The target was a DNA mismatch repair protein from unclassified Caudoviricetes, or possibly one domain of it.

Target sequence: MDIRSKVFETVENAVNNDKRYNEYFIIVRGDGFYYVVGKDAITLRLILDLNSCKDMVSFASDKLDEILSKIIRNGFRVAIIPIK

Starting nanobody binder, numbered sequentially along its chain: DVQLVESGGGLVQAGGSLGLSCAASGTTSSANKMGWYRQAPGKQREMVATSTYGGNTNYADSAKGRFTISRDNAKNTVYLQMNSLKPEDTAVYYCNYVRFARRSDPVDYWGQGTQVTVSS

The predicted pose of the binder on its target:
């Protein structure tokens, strides 16, 4: 299963197991990278002013503090969950 | 709904300066991005500068070093200071407000536009 499918499944499973995740901007932690998918990815691309409406964003682990700060400053609560 | 009131356009000589402002009303959300786009005759509308409520800014290459976007979150107002203006900056400048939501698609709002004309 490719990384995109694993990340989407991780988020879907988390929300299905605990509906409180519907209240959070979800970041998935992988090996060396973090991922955001779905509507949260669209929102993040707007926050970062990226030209794409793609439904997945990835970023290197050393960018987490910067990106997290930007998400929080726009009024979102954040959950970070491990892949799978 | 969000309403946008633009001001500050006009005629200016090359090398001059002009300030634009845009106030948003009808919203209290902190999940937004405001910005300026422009459209010259015969060209597509292009981004000039954007600023999120949280302070992330971005500039088109043509604007870097000459234009400065700023915002007053208490007034829901965005400003564009344009310096060292060139005839190629001549365009209708549009204010844009994007409202984010985690569970729904973003919603765009646009101003009516204000003409900026830079004479040589």
């Amino acid at each position: 299963m490719d990384i995109r499918s694993k990340v989407f499944e991780t988020v879907e499973n988390a929300v299905n197991n605990d509906k409180r995740y519907n209240e959070y901007f979800i970041i998935v932690r992988g090996d060396g990278f973090y991922y955001v998918v779905g509507k949260d990815a669209i929102t993040l691309r707007l926050i970062l002013d990226l030209n794409s409406c793609k439904d997945m964003v990835s970023f290197a682990s050393d960018k987490l503090d910067e990106i997290l700060s930007k998400i929080i400053r726009n009024g979102f609560r954040v959950a970070i969950i491990p892949i799978k | 709904d969000v309403q946008l009131v633009e001001s500050g356009g006009g005629l200016v000589q090359a090398g001059g300066s002009l300030g634009l402002s845009c106030a948003a009303s009808g919203t209290t959300s902190s999940a937004n991005k405001m910005g300026w786009y422009r459209q010259a005759p015969g060209k597509q509308r292009e981004m000039v500068a954007t600023s999120t409520y949280g302070g992330n800014t971005n500039y088109a290459d043509s604007a870097k070093g000459r234009f400065t976007i700023s915002r007053d979150n208490a007034k829901n107002t965005v400003y564009l200071q344009m310096n060292s203006l060139k005839p190629e900056d001549t365009a209708v400048y549009y204010c844009n407000y994007v409202r984010f939501a985690r569970r729904s698609d973003p919603v765009d709002y646009w101003g009516q536009g204000t003409q900026v004309t830079v004479s040589s």

All structures and mutational effects described here were computed, and none was measured by experiment.

## Step 1: Positions 56 and 101

With aspartate in place of Asn56 in CDR2 and tryptophan in place of Ala101 in CDR3, the binder's predicted hold on the target tightened. Asn56 had hydrogen-bonded to the target's Lys70 and Ile47 backbone, whereas Asp56 lay against Lys70 and formed a salt bridge with Arg73. A negative charge plausibly suited this basic patch. Ala101 had only grazed target Thr43, to which Trp101 made a backbone hydrogen bond.

Elsewhere, binder Gly54 replaced Ser30 in bonding to target Asn74, and binder Thr50 and Thr52 lost contacts with target Asp49 and Ile47, respectively. Neither mutation could be credited alone, and both entered the baseline, the best design so far.

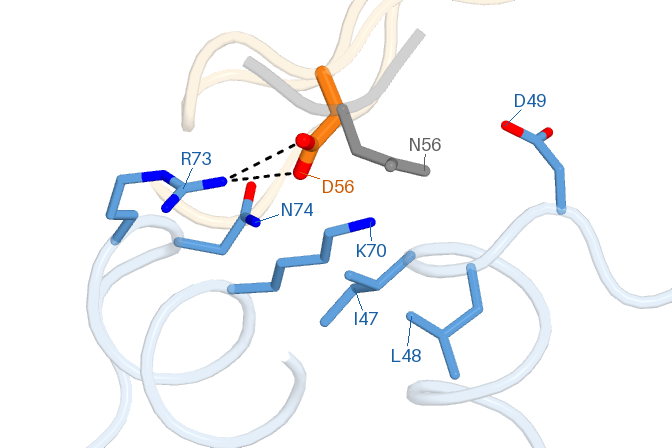
Aspartate in place of Asn56 near target Ile47, Lys70 and Arg73, with the old side chain gray, the new one orange and target residues blue. The close-ups each come from a single predicted structure, whose polar contacts are dashed; the text goes by what most predictions agree on, which may be fewer bonds.

## Step 2: Positions 30 and 102

All told, the variant with tyrosine in place of Ser30 in CDR1 and phenylalanine in place of Arg102 in CDR3 was predicted to bind more weakly. It could not be placed reliably on the target and was dropped. Ser30 had scarcely reached the target, but Arg102 had rested against its Tyr24, Phe25 and Phe76, bonded to the Tyr24 backbone and paired with Asp40. Either new ring may have fitted poorly.

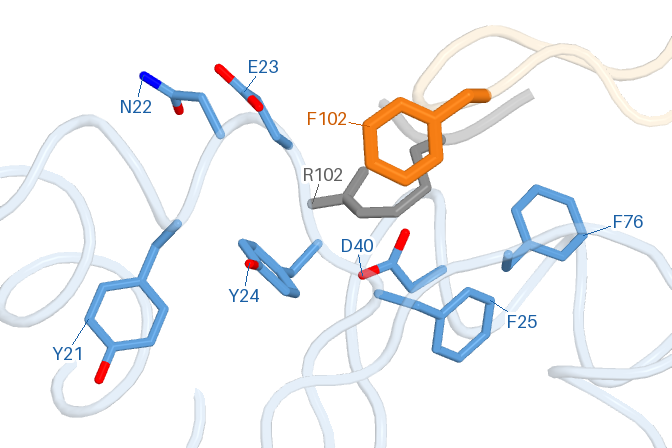
Phenylalanine in place of Arg102, with target Tyr24, Phe25, Asp40 and Phe76.

## Step 3: Positions 58 and 100

Isoleucine in place of Asn58 in CDR2, together with tyrosine in place of Phe100 in CDR3, gave a large loss of predicted affinity. No dependable complex emerged, and the baseline stood. Asn58 had touched target Asp49, while Phe100 had nestled among target Thr43, Leu46, Ile47, Asn74 and Phe76. A nonpolar group beside a charge, or a hydroxyl in a largely hydrophobic site, could have been responsible.

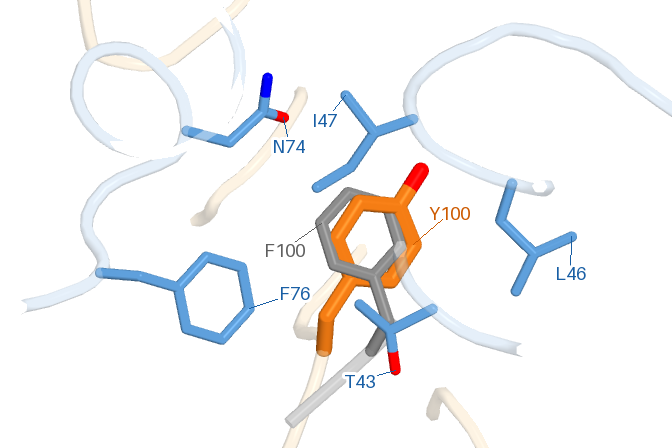
Tyrosine in place of Phe100, with target Thr43, Leu46, Ile47 and Phe76.

## Step 4: Position 32

With tyrosine in place of Asn32 in CDR1, the modelled hold loosened greatly, and the mutation was discarded. Asn32 had only brushed target Asn74, and the variant's placement was uncertain, so the contacts did not explain the loss.

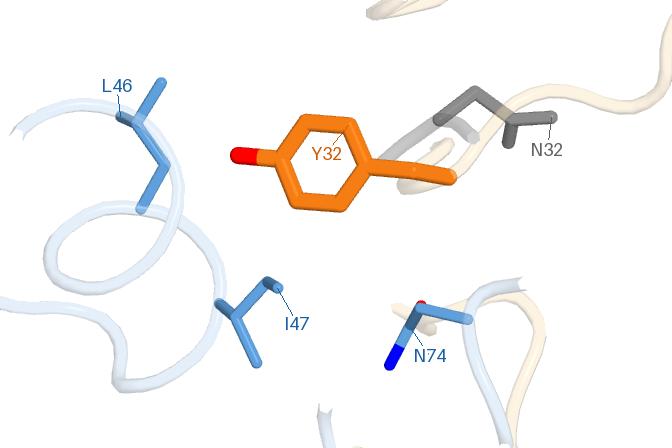
Tyrosine in place of Asn32, with target Leu46, Ile47 and Asn74.

## Step 5: Position 103

The variant with glycine in place of Arg103 in CDR3 was predicted to bind far more weakly. It had no well-defined binding mode and was not kept. Arg103 had hydrogen-bonded to target Asn22. Removing the side chain probably cost that bond, and glycine may also have made the loop too flexible.

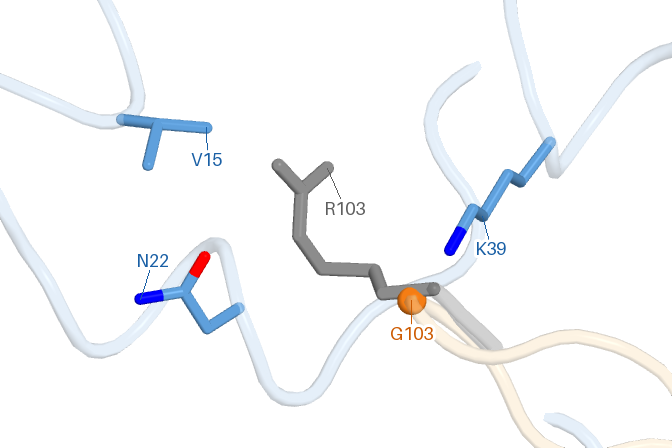
Glycine in place of Arg103, with target Val15, Asn22 and Lys39.

## Step 6: Position 102

Methionine in place of Arg102 brought a gain in predicted affinity. It gave up arginine's bonds to target Asp40 and the Tyr24 backbone, but still lay against Tyr24, Phe25 and Phe76 and also reached Glu23. A flexible, nonpolar chain apparently suited this aromatic surface.

The binder's neighboring Arg103 gained hydrogen bonds to the target backbone at Tyr21, Asn22 and Tyr24 and now paired with Asp40, so part of the benefit may have been indirect. Met102 joined the baseline.

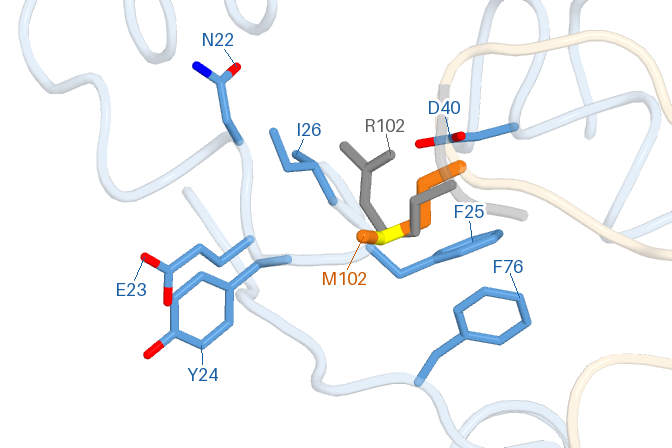
Methionine in place of Arg102, with target Glu23, Tyr24, Phe25, Asp40 and Phe76.

## Step 7: Positions 56 and 103

With tyrosine in place of Asp56 and glutamate in place of Arg103, the predicted hold loosened sharply. The complex could not be modelled with confidence, and neither mutation was retained. Asp56 had formed a salt bridge with target Arg73, and Arg103 with target Asp40. Tyrosine removed the first charge and glutamate reversed the second, so either could have caused the loss.

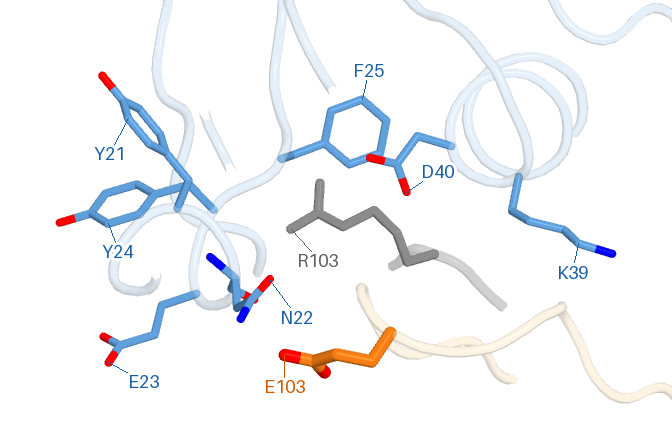
Glutamate in place of Arg103, laid onto the earlier design's pose, with target Tyr21, Asn22, Tyr24 and Asp40.

## Step 8: Position 104

All told, the variant with glutamine in place of Ser104 in CDR3 was expected to bind about as well as the baseline, which was kept. Both residues merely skimmed target Lys39 and Thr43, and the longer polar chain seemed to find nothing more to grip.

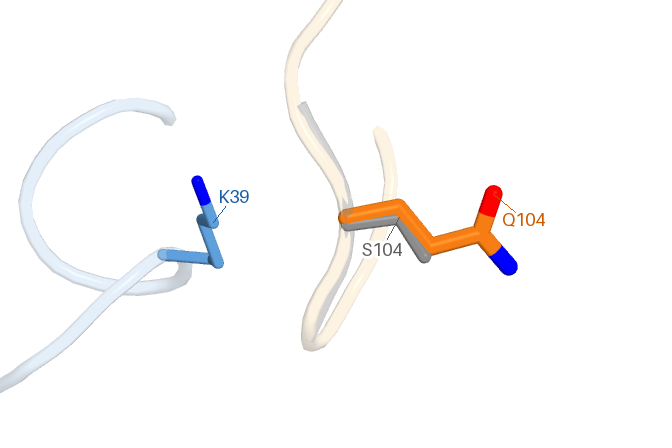
Glutamine in place of Ser104, with target Lys39.

## Step 9: Position 103

Leucine in place of Arg103 caused a large loss of predicted affinity. The variant lacked a reliable binding mode and was set aside. Leucine's side chain could supply neither the salt bridge to target Asp40 nor the hydrogen bonds to the backbone of Tyr21, Asn22 and Tyr24. Taken with the glycine result, this suggested that the site needed arginine's charge and hydrogen-bond donors more than its bulk.

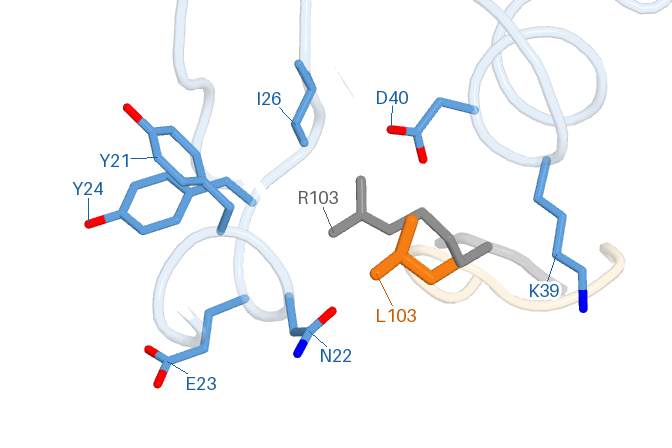
Leucine in place of Arg103, with target Tyr21, Asn22, Tyr24 and Asp40.

## Step 10: Position 33

With tyrosine in place of Lys33 in CDR1, the computed hold became much looser. No trustworthy arrangement emerged, and lysine stayed. Lys33 had hydrogen-bonded to the backbone of target Leu46 and formed a salt bridge with Asp49, a double role that a neutral ring was unlikely to fill.

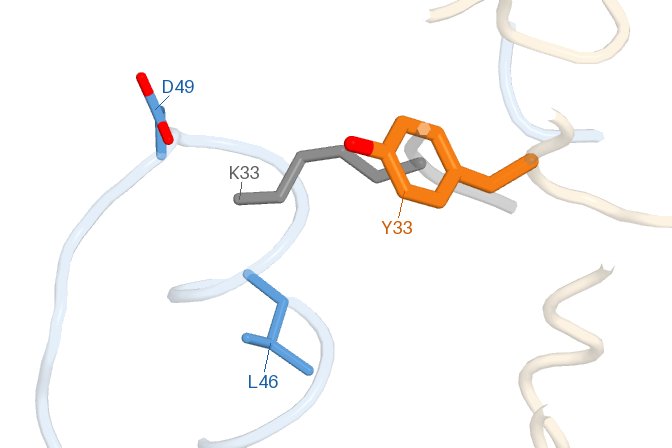
Tyrosine in place of Lys33, with target Leu46 and Asp49.

## Step 11: Position 56

The variant with tryptophan in place of Asp56 was predicted to bind far more weakly. Its position on the target was unresolved, and it was rejected. Aspartate had sat against target Lys70 and paired with Arg73. Tryptophan lacked the charge for that pairing and may also have been too bulky.

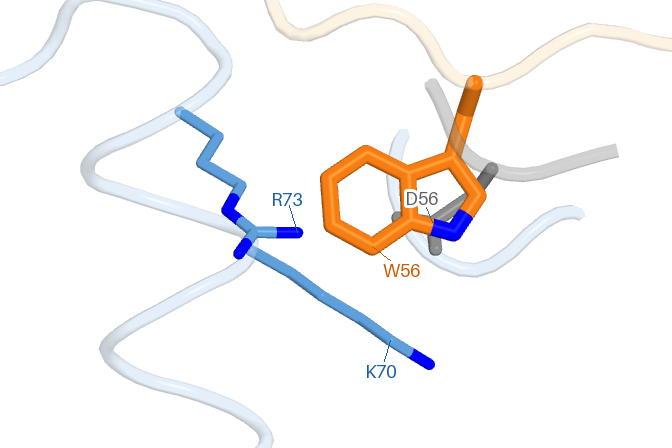
Tryptophan in place of Asp56, with target Lys70 and Arg73.

## Step 12: Position 100

Leucine in place of Phe100 yielded a gain in predicted affinity and was carried forward. It kept contact with target Thr43, Leu46 and Phe76 but no longer reached Ile47, while binder Arg103 settled against target Asp40. The smaller hydrophobic side chain may have let the loop seat more comfortably.

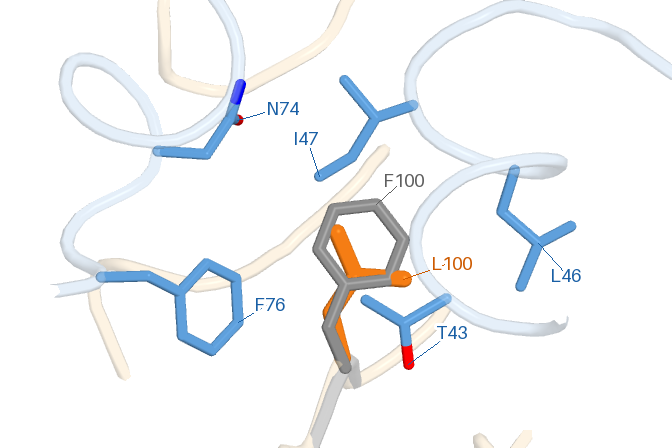
Leucine in place of Phe100, with target Thr43, Leu46, Ile47 and Phe76.

## Step 13: Positions 101 and 102

With alanine in place of Trp101 and arginine in place of Met102, the predicted hold loosened. Ala101 preserved the backbone bond to target Thr43. Arg102 again paired with target Asp40 and bonded to the backbone of Asn22 and Tyr24, but binder Arg103 lost its hydrogen bonds to Tyr24 and Asp40 and its close fit against the latter. The arginines may have competed for partners, although an effect of losing tryptophan could not be excluded. The baseline was unchanged.

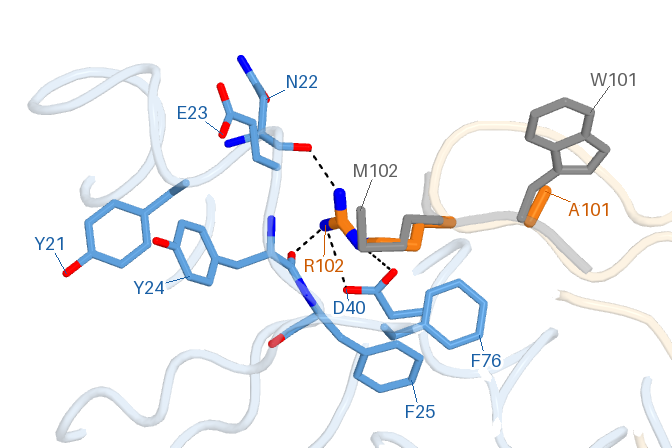
Arginine in place of Met102 and alanine in place of Trp101, with target Asn22, Tyr24, Phe25 and Asp40.

## Step 14: Positions 56 and 102

All told, the variant with asparagine in place of Asp56 and arginine in place of Met102 was predicted to bind far more weakly. It gave no convincing complex and was dropped. In this baseline, Asp56 had leaned on target Lys70, and Met102 had covered the aromatic surface. Since the previous step also restored Arg102 at a smaller cost, Asp56 appeared to matter more than Trp101.

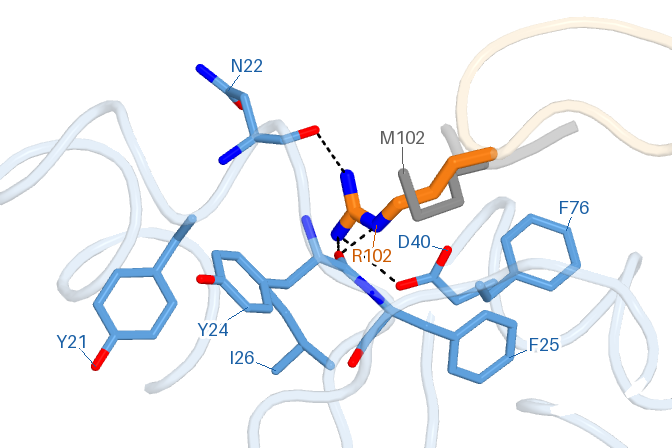
Arginine in place of Met102, with target Tyr24, Phe25, Asp40 and Phe76.

## Step 15: Positions 58 and 101

Lysine in place of Asn58, combined with threonine in place of Trp101, produced a gain in predicted affinity, and both entered the baseline. Lys58 kept the contact with target Asp49 and added a hydrogen bond to its backbone, and a positive charge plausibly suited that acidic neighbor. Thr101 made the same backbone bond to target Thr43 as tryptophan had. The two contributions could not be separated.

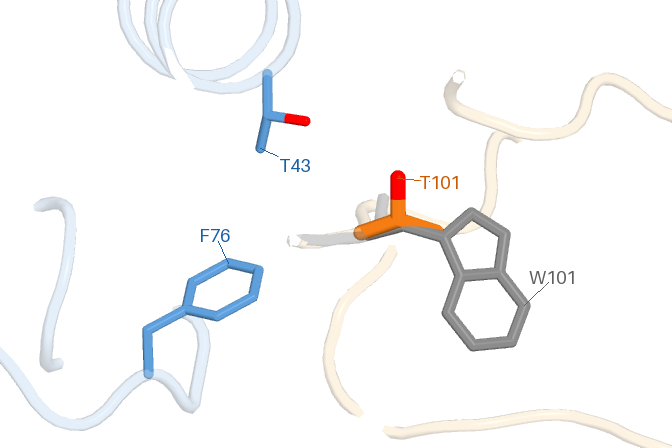
Threonine in place of Trp101, with target Thr43 and Phe76.

## Step 16: Position 102

With valine in place of Met102, the modelled hold was essentially unchanged, and methionine stayed. Valine lost touch with target Glu23 but still met Tyr24, Phe25 and Phe76, while binder Arg103 gained contact with target Ile26. A smaller aliphatic residue seemed sufficient here.

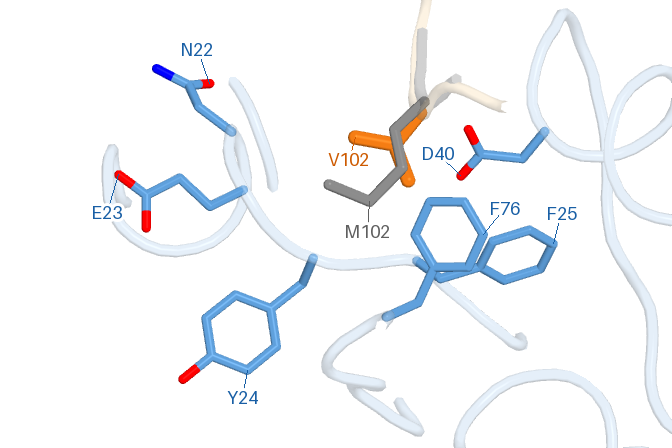
Valine in place of Met102, with target Glu23, Tyr24, Phe25 and Phe76.

## Step 17: Positions 53 and 54

Histidine in place of Tyr53 and threonine in place of Gly54, both in CDR2, led to a large loss of predicted affinity. Both original residues had bonded through their backbones to target Asn74. His53 made no stable contact, Thr54 lay against target Arg73, and binder Asp56 lost its interactions with Lys70 and Arg73. A branched residue replacing glycine may have distorted the turn, but neither mutation was tested alone, and neither was kept.

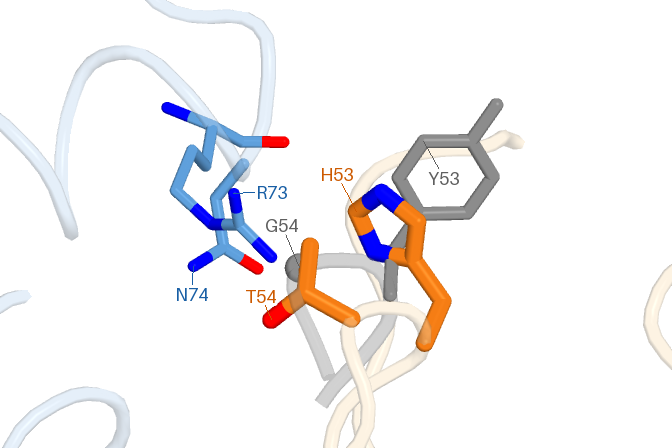
Threonine in place of Gly54 and histidine in place of Tyr53, with target Arg73 and Asn74.

## The resulting design

The best design was the baseline from step 15, carrying Asp56, Lys58, Leu100, Thr101 and Met102. Its interface was modelled with confidence, and it was predicted to bind far better than the starting nanobody.

Final sequence: DVQLVESGGGLVQAGGSLGLSCAASGTTSSANKMGWYRQAPGKQREMVATSTYGGDTKYADSAKGRFTISRDNAKNTVYLQMNSLKPEDTAVYYCNYVRLTMRSDPVDYWGQGTQVTVSS

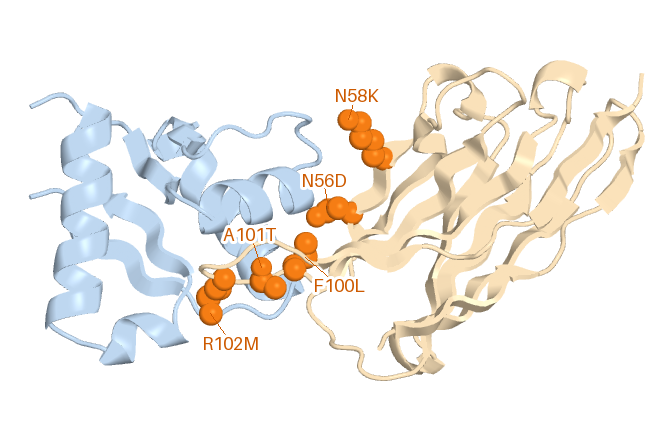
The whole final complex, with the target pale blue, the binder pale orange and the side chains that differ from the start as orange spheres.

## What the predictions favored

In the binder's CDR3, the predictions favored aliphatic side chains: leucine at 100 against target Thr43, Leu46 and Phe76, and methionine or valine at 102 against Tyr24, Phe25 and Phe76. Beside these they favored arginine at 103, engaging target Asp40 and the nearby backbone. Position 101 bonded through its backbone with varied side chains, and 104 accepted serine or glutamine. Binder Asp105 paired with target Lys39, and binder Pro106 rested on Ile42 and Leu46, though neither was varied.

In the other loops, the predictions favored complementary charges, with binder lysines at 33 and probably 58 near target Asp49, and aspartate at 56 facing target Lys70 and Arg73. They argued against replacing the binder's Arg103, placing a second arginine at 102, introducing large aromatic residues at 32, 33 or 56, and disturbing the Tyr53 and Gly54 pair whose backbone held target Asn74.